# Mutational analysis of a minibinder against a Trm112 family protein

The target was a Trm112 family protein from Gammaproteobacteria.

Target sequence: MDKRLLDILCCPVSKTPVRLLNSSELHALNKAIDAGQVVTVADVAVQGRLSEGLITMDRKVVYRVEDGIPVMLPEEGIGTTQLNDFPAAV

Starting binder sequence: NKKKRKIKITIEYMKYLFPEMGNKIVKEIEEKGEDPEKTLLEFYKYMKEDKESDKRDIKIAKEYIELVLQ

The two are predicted to dock like this:
Amino acid sequence: MDKRLLDILCCPVSKTPVRLLNSSELHALNKAIDAGQVVTVADVAVQGRLSEGLITMDRKVVYRVEDGIPVMLPEEGIGTTQLNDFPAAV
Amino acid sequence: NKKKRKIKITIEYMKYLFPEMGNKIVKEIEEKGEDPEKTLLEFYKYMKEDKESDKRDIKIAKEYIELVLQ
């Protein structure tokens, strides 16, 4: 993911800044995806593991990175409150 | 191909950042049957001249489009 974008990107819903998921956040999300437990805001099942993802600074929503491009679409956001084992704030 | 998908994702994000202008530009380009890449170029043109939109949104859009079109 291009780091110049990280400095400026924002959530398309709240305008909140985003950052990359850390490794423990990514692992927890991918584990839940493997278990079939994750849906997007549009209630579409997330079927593939993420290699990279962006999370809002308030830690409420994740957006996936696809082929180096962040998918900054409200309906494709992944709410973190559905994740039971998601790491606590650092 | 991968570039076409990147252009589509970018167009949809621009529509969320600039809903009125974005929908107008997309509709006009699609009605003419033109390449979606031209839609991004038209967004870029408007953002250079736009004085009404939030400057942060303009900066995001310009840098995102530049990355996708490189």

All structures and binding effects described here were predicted, and none is an experimental finding.

## Glutamate 12 to isoleucine, tyrosine 13 to arginine, valine 68 to threonine

These binder mutations brought a predicted decline from the starting design, which remained the working design. In helix 1, Glu12 had rested on target Leu73, while Tyr13 lay against target Leu9, Pro12 and Met72 and hydrogen-bonded to the Cys10 backbone. Val68, in helix 4, had only grazed target Ile69. The variant could not be placed reliably, but a charge on Tyr13's nonpolar patch may have been costly.

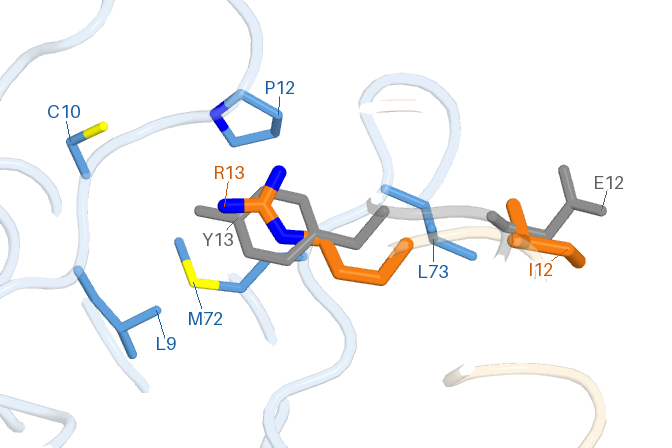
Tyrosine 13 to arginine and glutamate 12 to isoleucine near target Pro12, Met72 and Leu73, with old side chains gray, new ones orange and target residues blue. The close-ups each come from a single predicted structure, whose polar contacts are dashed; the text counts only contacts that most of the models share.

## Arginine 5 to glutamine, arginine 56 to threonine, lysine 59 to valine

Given these mutations, the design was expected to fall short of the working design in binding. Arg5 had formed a salt bridge with target Glu66; in helix 4, Lys59 had leaned on target Ile8 and Arg56 had made only glancing contacts. Losing three long, basic side chains left the binding mode uncertain, with no single cause identifiable.

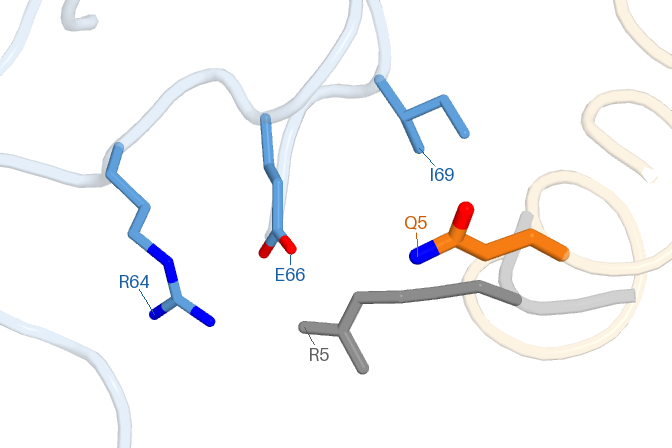
Arginine 5 to glutamine near target Arg64, Glu66 and Ile69.

## Tyrosine 13 to serine

For this mutation, predicted binding was higher, and the variant became the working design. Serine gave up the ring's broad contacts and hydrogen-bonded to the backbone of target Met72 rather than Cys10. Binder Leu17 now reached target Pro12 and Met72, although other contacts lapsed, including the salt bridge from binder Asp57 to target Lys15. A small polar residue probably let helix 1 settle differently, with Leu17 covering part of the vacated surface.

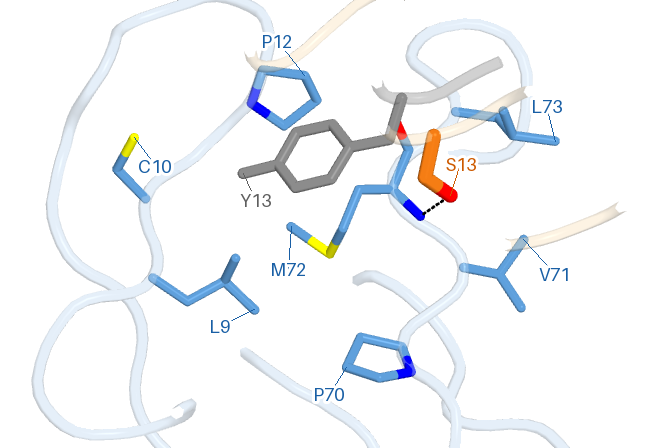
Tyrosine 13 to serine near target Cys10, Pro12 and Met72.

## Glutamate 63 to alanine, glutamate 66 to leucine, leucine 67 to tyrosine

Modelled binding was severely impaired in this design. Both helix 4 glutamates had formed salt bridges with target Arg4, and Leu67 had fitted against target Asp2 and Ile69. No dependable complex emerged, perhaps because Arg4 lost its acidic partners just as a bulkier ring arrived nearby.

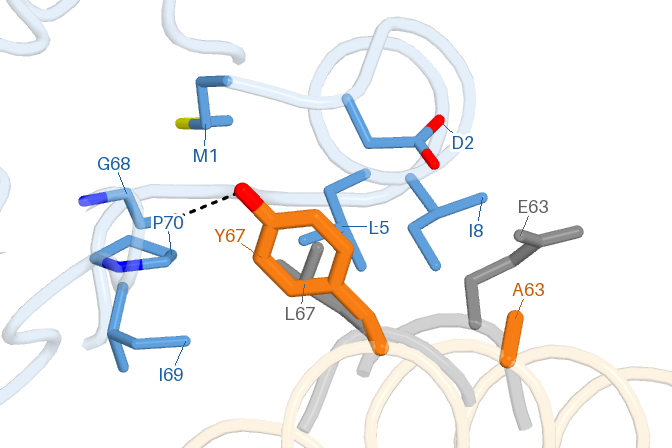
Leucine 67 to tyrosine and glutamate 63 to alanine near target Asp2, Leu5 and Ile69.

## Serine 13 to glycine, arginine 56 to glutamine

The predicted change in binding was a large decrease. Ser13 and Arg56 had hydrogen-bonded to the backbone of target Met72 and Ile8, respectively. Glycine lacks a hydroxyl and tends to loosen helices, while glutamine has less reach than arginine. Either could have mattered, but the variant's position was unresolved.

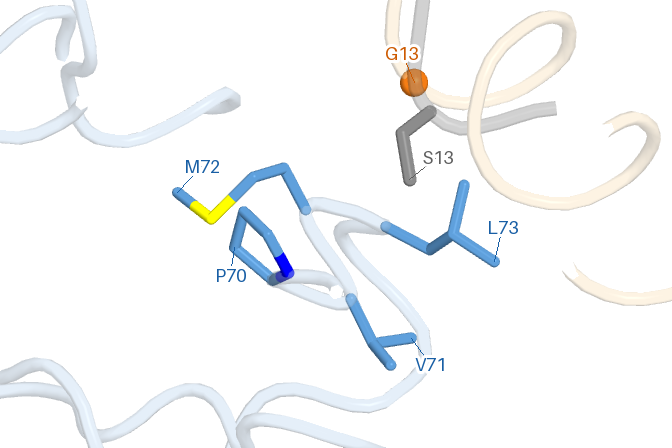
Serine 13 to glycine near target Val71, Met72 and Leu73.

## Leucine 67 to phenylalanine

This binder was predicted to underperform the working design. The ring kept leucine's contacts with target Asp2 and Ile69 and added Leu5 and Gly68. Elsewhere, binder Tyr16 gained contacts, but Leu17 left target Pro12 and Arg56 lost its hydrogen bond. The extra bulk apparently shifted the binder at a net cost.

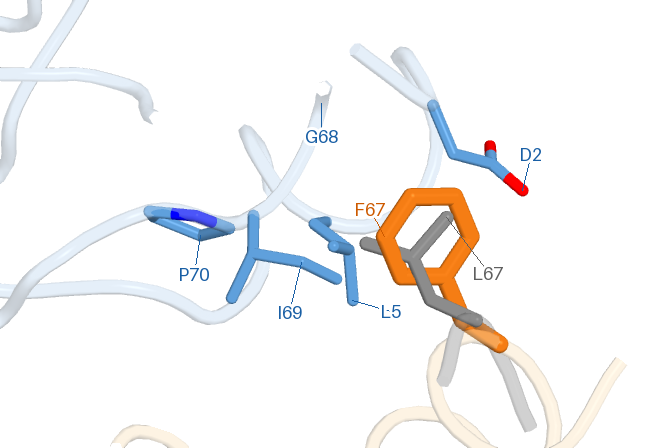
Leucine 67 to phenylalanine near target Asp2, Leu5, Gly68 and Ile69.

## Glutamate 12 to aspartate, tyrosine 64 to isoleucine

Predicted affinity declined with this pair. Glu12 had by now only brushed target Leu73, whereas Tyr64, in helix 4, lay against target Leu5, Pro70 and Met72 and hydrogen-bonded to the Pro70 backbone. Isoleucine cannot supply that bond, making it the likelier cause, though no trustworthy structure was available to check.

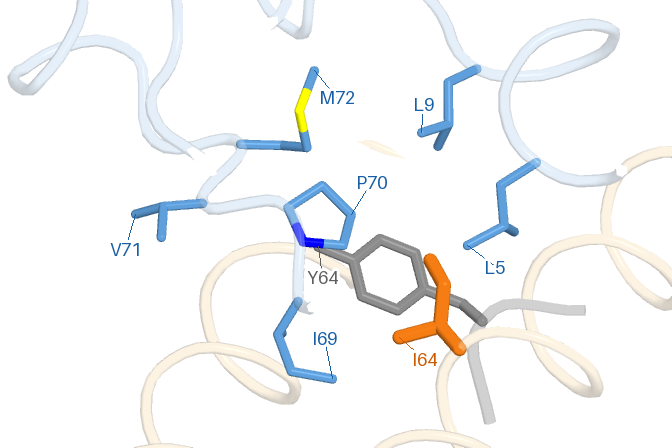
Tyrosine 64 to isoleucine near target Leu5, Pro70 and Met72.

## Isoleucine 60 to alanine, tyrosine 64 to glutamine, leucine 67 to isoleucine

With these mutations, the design was expected to bind less well than the working design. Binder Ile60, Tyr64 and Leu67 had formed a largely nonpolar stripe along helix 4, meeting target Ile8, Leu5 and Ile69, respectively. Thinning and reshaping it plausibly weakened packing, but the new contacts could not be established.

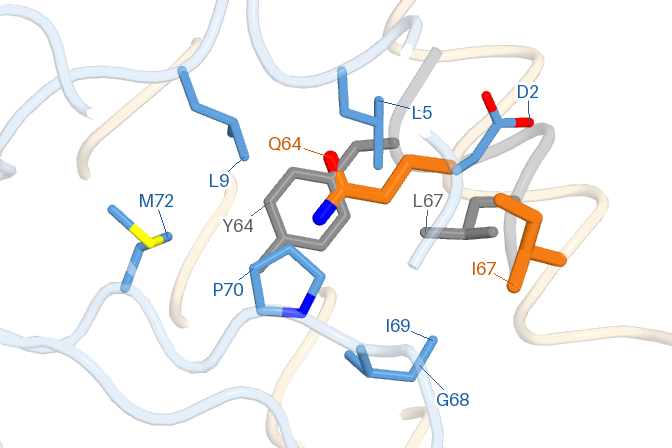
Tyrosine 64 to glutamine and leucine 67 to isoleucine near target Leu5, Ile69 and Pro70.

## Isoleucine 9 to phenylalanine, glutamate 63 to tyrosine, valine 68 to tryptophan

For this combination, computed binding was much lower. Binder Ile9 had touched target Glu66 and Val71, Glu63 had paired with target Arg4, and Val68 had met target Ile69. Three larger aromatic side chains may have crowded the interface, although the variant had no well-defined placement.

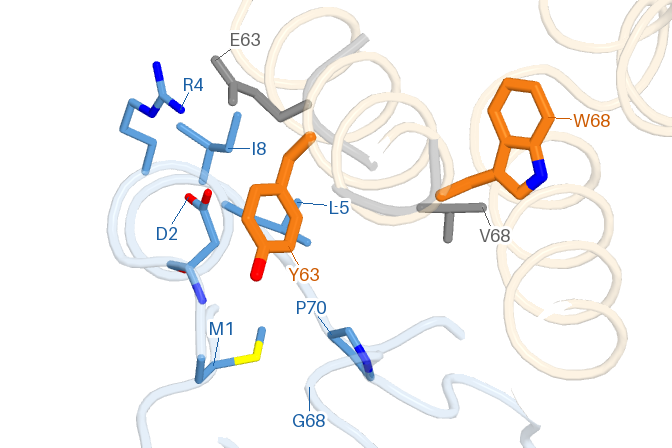
Glutamate 63 to tyrosine and valine 68 to tryptophan, laid onto the earlier design's pose near target Arg4, Leu5 and Pro70.

## Arginine 5 to histidine, tyrosine 16 to histidine

Modelled binding improved, and both helix 1 mutations entered the working design. His5 replaced the salt bridge to target Glu66 with a hydrogen bond and removed a positive charge from beside target Arg64. His16 kept tyrosine's contact with target Pro74 but not Leu73. Reduced repulsion may have helped, though neither mutation was tested alone.

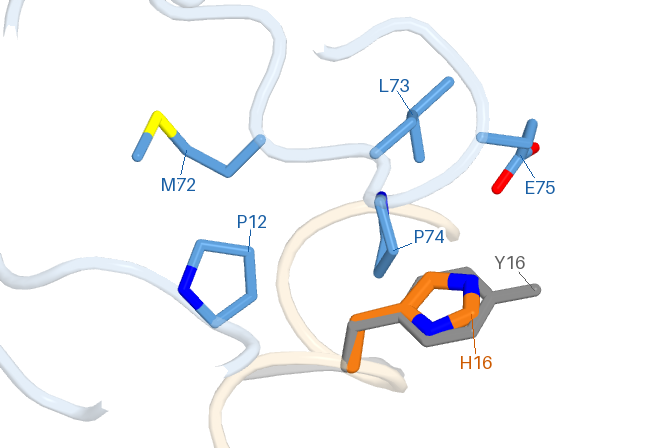
Tyrosine 16 to histidine near target Leu73 and Pro74.

## Lysine 6 to leucine, isoleucine 9 to arginine, lysine 32 to glutamine

The predicted effect on binding was a decrease. In helix 1, Leu6 kept lysine's contacts with target Asp67 and Ile69 and added Glu66. Arg9 stayed on target Val71 and formed salt bridges with Glu66 and Glu76, while position 32, in helix 2, had no lasting target contact. Binder His5 lost its hydrogen bond and Leu17 its contact with target Leu9, possibly offsetting the gains.

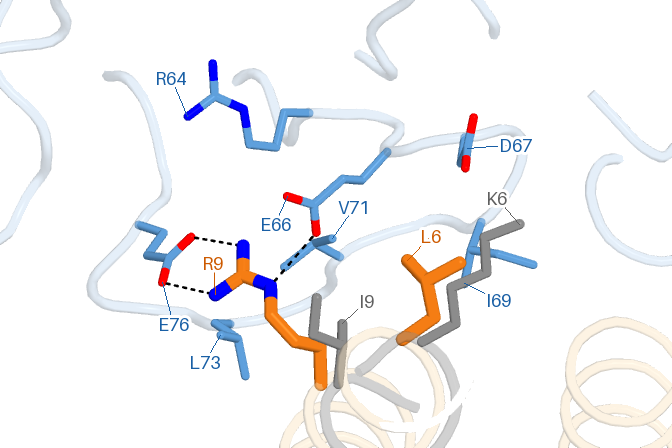
Isoleucine 9 to arginine and lysine 6 to leucine near target Glu66, Ile69, Val71 and Glu76.

## Lysine 2 to asparagine, isoleucine 9 to arginine

This binder was predicted to underperform the working design by a wide margin. Arg9 again bridged target Glu66 and Glu76, but neutral asparagine in the N-terminal loop could not keep Lys2's salt bridge with target Asp67. Binder Leu67 also left target Asp2. These losses did not obviously account for so large a drop.

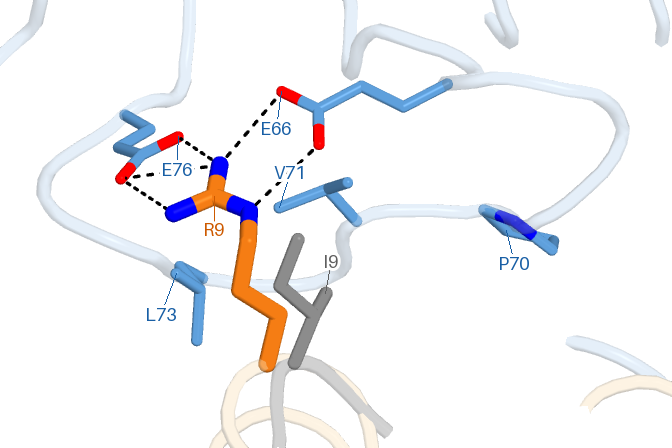
Isoleucine 9 to arginine near target Glu66, Val71 and Glu76.

## Lysine 6 to leucine, isoleucine 9 to arginine, lysine 51 to proline

Predicted affinity improved, and all three mutations were carried forward. Leu6 rested on target Glu66 and Ile69. Arg9 again combined acidic partners with packing on target Val71, while binder His5 lost its hydrogen bond. Position 51, in a loop, made no persistent target contact. The earlier design with Leu6 and Arg9 differed only at positions 32 and 51, so the contacts did not readily explain the reversal; proline may have stiffened the loop.

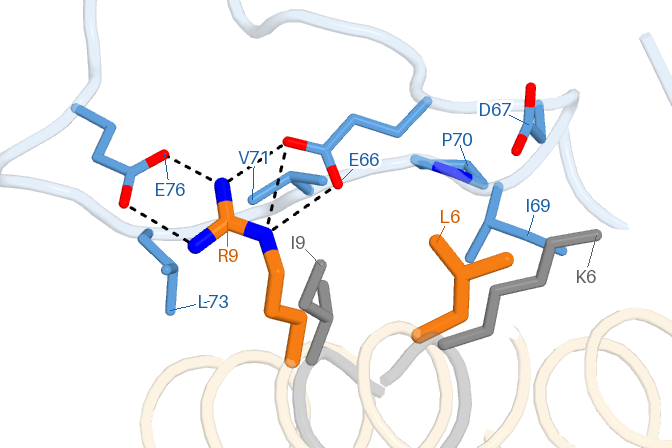
Isoleucine 9 to arginine and lysine 6 to leucine near target Glu66, Ile69 and Glu76.

## Histidine 5 to arginine, lysine 59 to glutamate

Given this pair, the design was expected to trail the working design in binding. Arg5 formed a salt bridge with target Glu66, which histidine had scarcely reached, and Glu59 paired with target Arg4 while staying on Ile8. The contacts thus left the decline unexplained, although exposed salt bridges often contribute little.

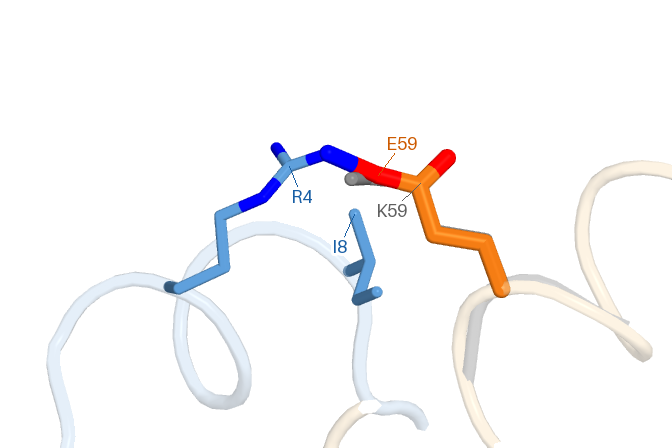
Lysine 59 to glutamate near target Arg4 and Ile8.

## Lysine 2 to glutamate, leucine 6 to phenylalanine, leucine 17 to arginine

For these mutations, predicted binding was far lower. Binder Lys2 had paired with target Asp67, Leu6 had met target Glu66 and Ile69, and Leu17 had covered target Leu9, Pro12 and Met72. No credible arrangement was found. An acid facing Asp67, a bulkier residue at position 6 and a charge on the nonpolar patch were all possible causes.

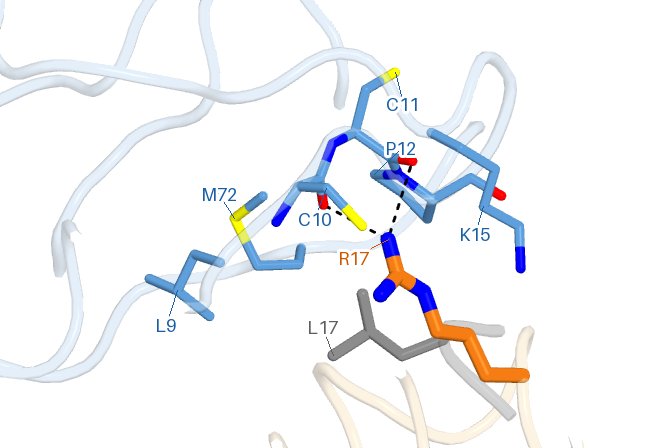
Leucine 17 to arginine near target Leu9, Pro12 and Met72.

## Serine 13 to valine, leucine 17 to threonine

Modelled binding was greatly impaired. Valine lost serine's hydrogen bond to target Met72 and touched Val71 and Leu73 instead, while the shorter, more polar threonine no longer held target Leu9, Pro12 or Met72. Binder His5, Leu6 and His16 gained contacts, but these apparently could not replace the two helix 1 anchors.

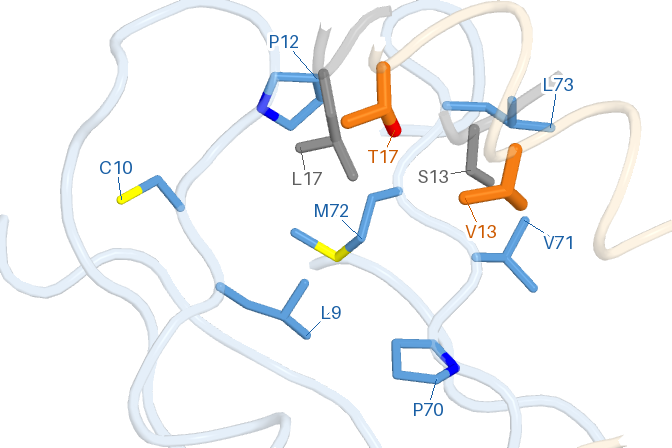
Serine 13 to valine and leucine 17 to threonine near target Leu9, Pro12, Val71 and Met72.

## Lysine 2 to asparagine, asparagine 23 to alanine, glutamate 63 to isoleucine

The predicted change in binding was an increase, and this variant became the working design. Asn2 gave up the salt bridge to target Asp67, and position 23, in helix 2, stayed clear of the target. Ile63 kept glutamate's packing on target Arg4 and Leu5, shedding both the Arg4 salt bridge and a like charge near Asp2. Binder Ile60 gained target Leu5, and Tyr64 exchanged it for Ile69. A nonpolar residue may have suited this mixed surface better, but its effect was not isolated.

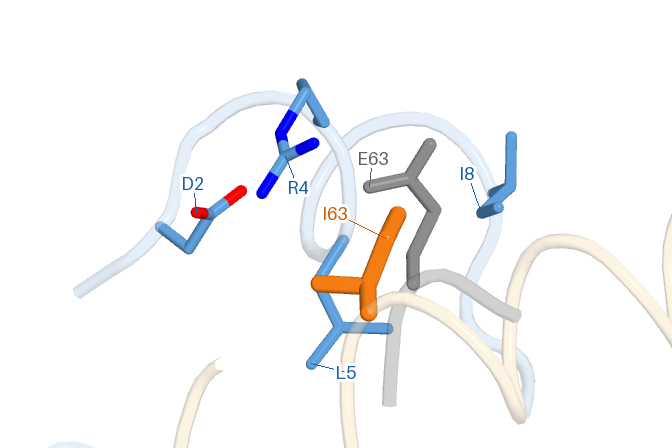
Glutamate 63 to isoleucine near target Asp2, Arg4, Leu5 and Ile8.

## Valine 68 to tyrosine

This binder was predicted to bind far more weakly than the working design, and the mutation was dropped. Tyrosine touched target Ile69, as valine had, while binder Ile63 gained target Asp2 and Ile60 lost target Leu5. These modest shifts hardly explained the drop, though the earlier tryptophan variant was also consistent with poor tolerance of bulk here.

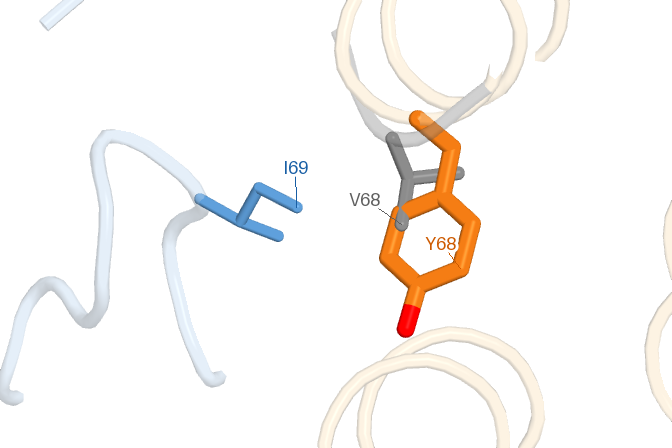
Valine 68 to tyrosine beside target Ile69.

## What the predictions favored

The best design carried Asn2, His5, Leu6, Arg9, Ser13, His16, Ala23, Pro51 and Ile63. Its interface was modelled with confidence, and its predicted binding far exceeded that of the starting design.

Best binder sequence: NNKKHLIKRTIESMKHLFPEMGAKIVKEIEEKGEDPEKTLLEFYKYMKEDPESDKRDIKIAKIYIELVLQ

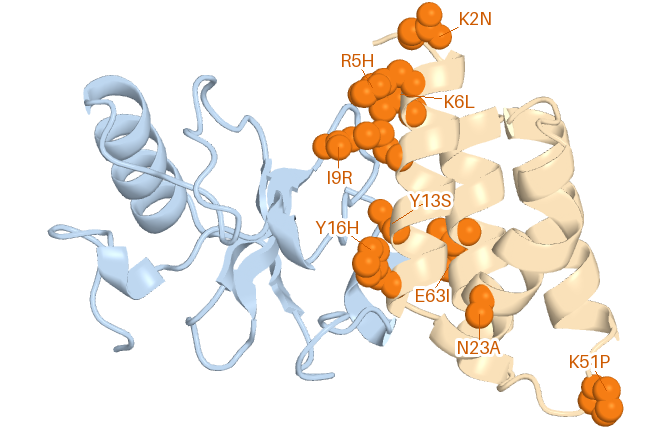
The whole final complex, with the target pale blue, the binder pale orange and side chains that differ from the start as orange spheres.

On binder helix 1, the predictions favored a small hydrogen-bonding residue at position 13 for the target Met72 backbone, with leucine at 17 covering target Leu9, Pro12 and Met72. Leu6 and Arg9 faced the acidic patch formed by target Glu66 and Glu76, but were favored only in combination with Pro51. His16 rested on target Pro74.

On helix 4, they favored medium-sized aliphatic residues at 60, 63 and 67 against target Leu5, Ile8 and Ile69, with tyrosine at 64 bonding to the target Pro70 backbone and a compact valine at 68. Binder Arg56 and Lys59 leaned on target Ile8, and binder Glu66 paired with target Arg4.

The predictions most clearly disfavored aromatic bulk at binder positions 67 and 68. Designs that replaced Ser13, Leu17 or Tyr64 also fared worse, though always alongside other mutations, and extra contacts or salt bridges did not by themselves ensure better predicted binding.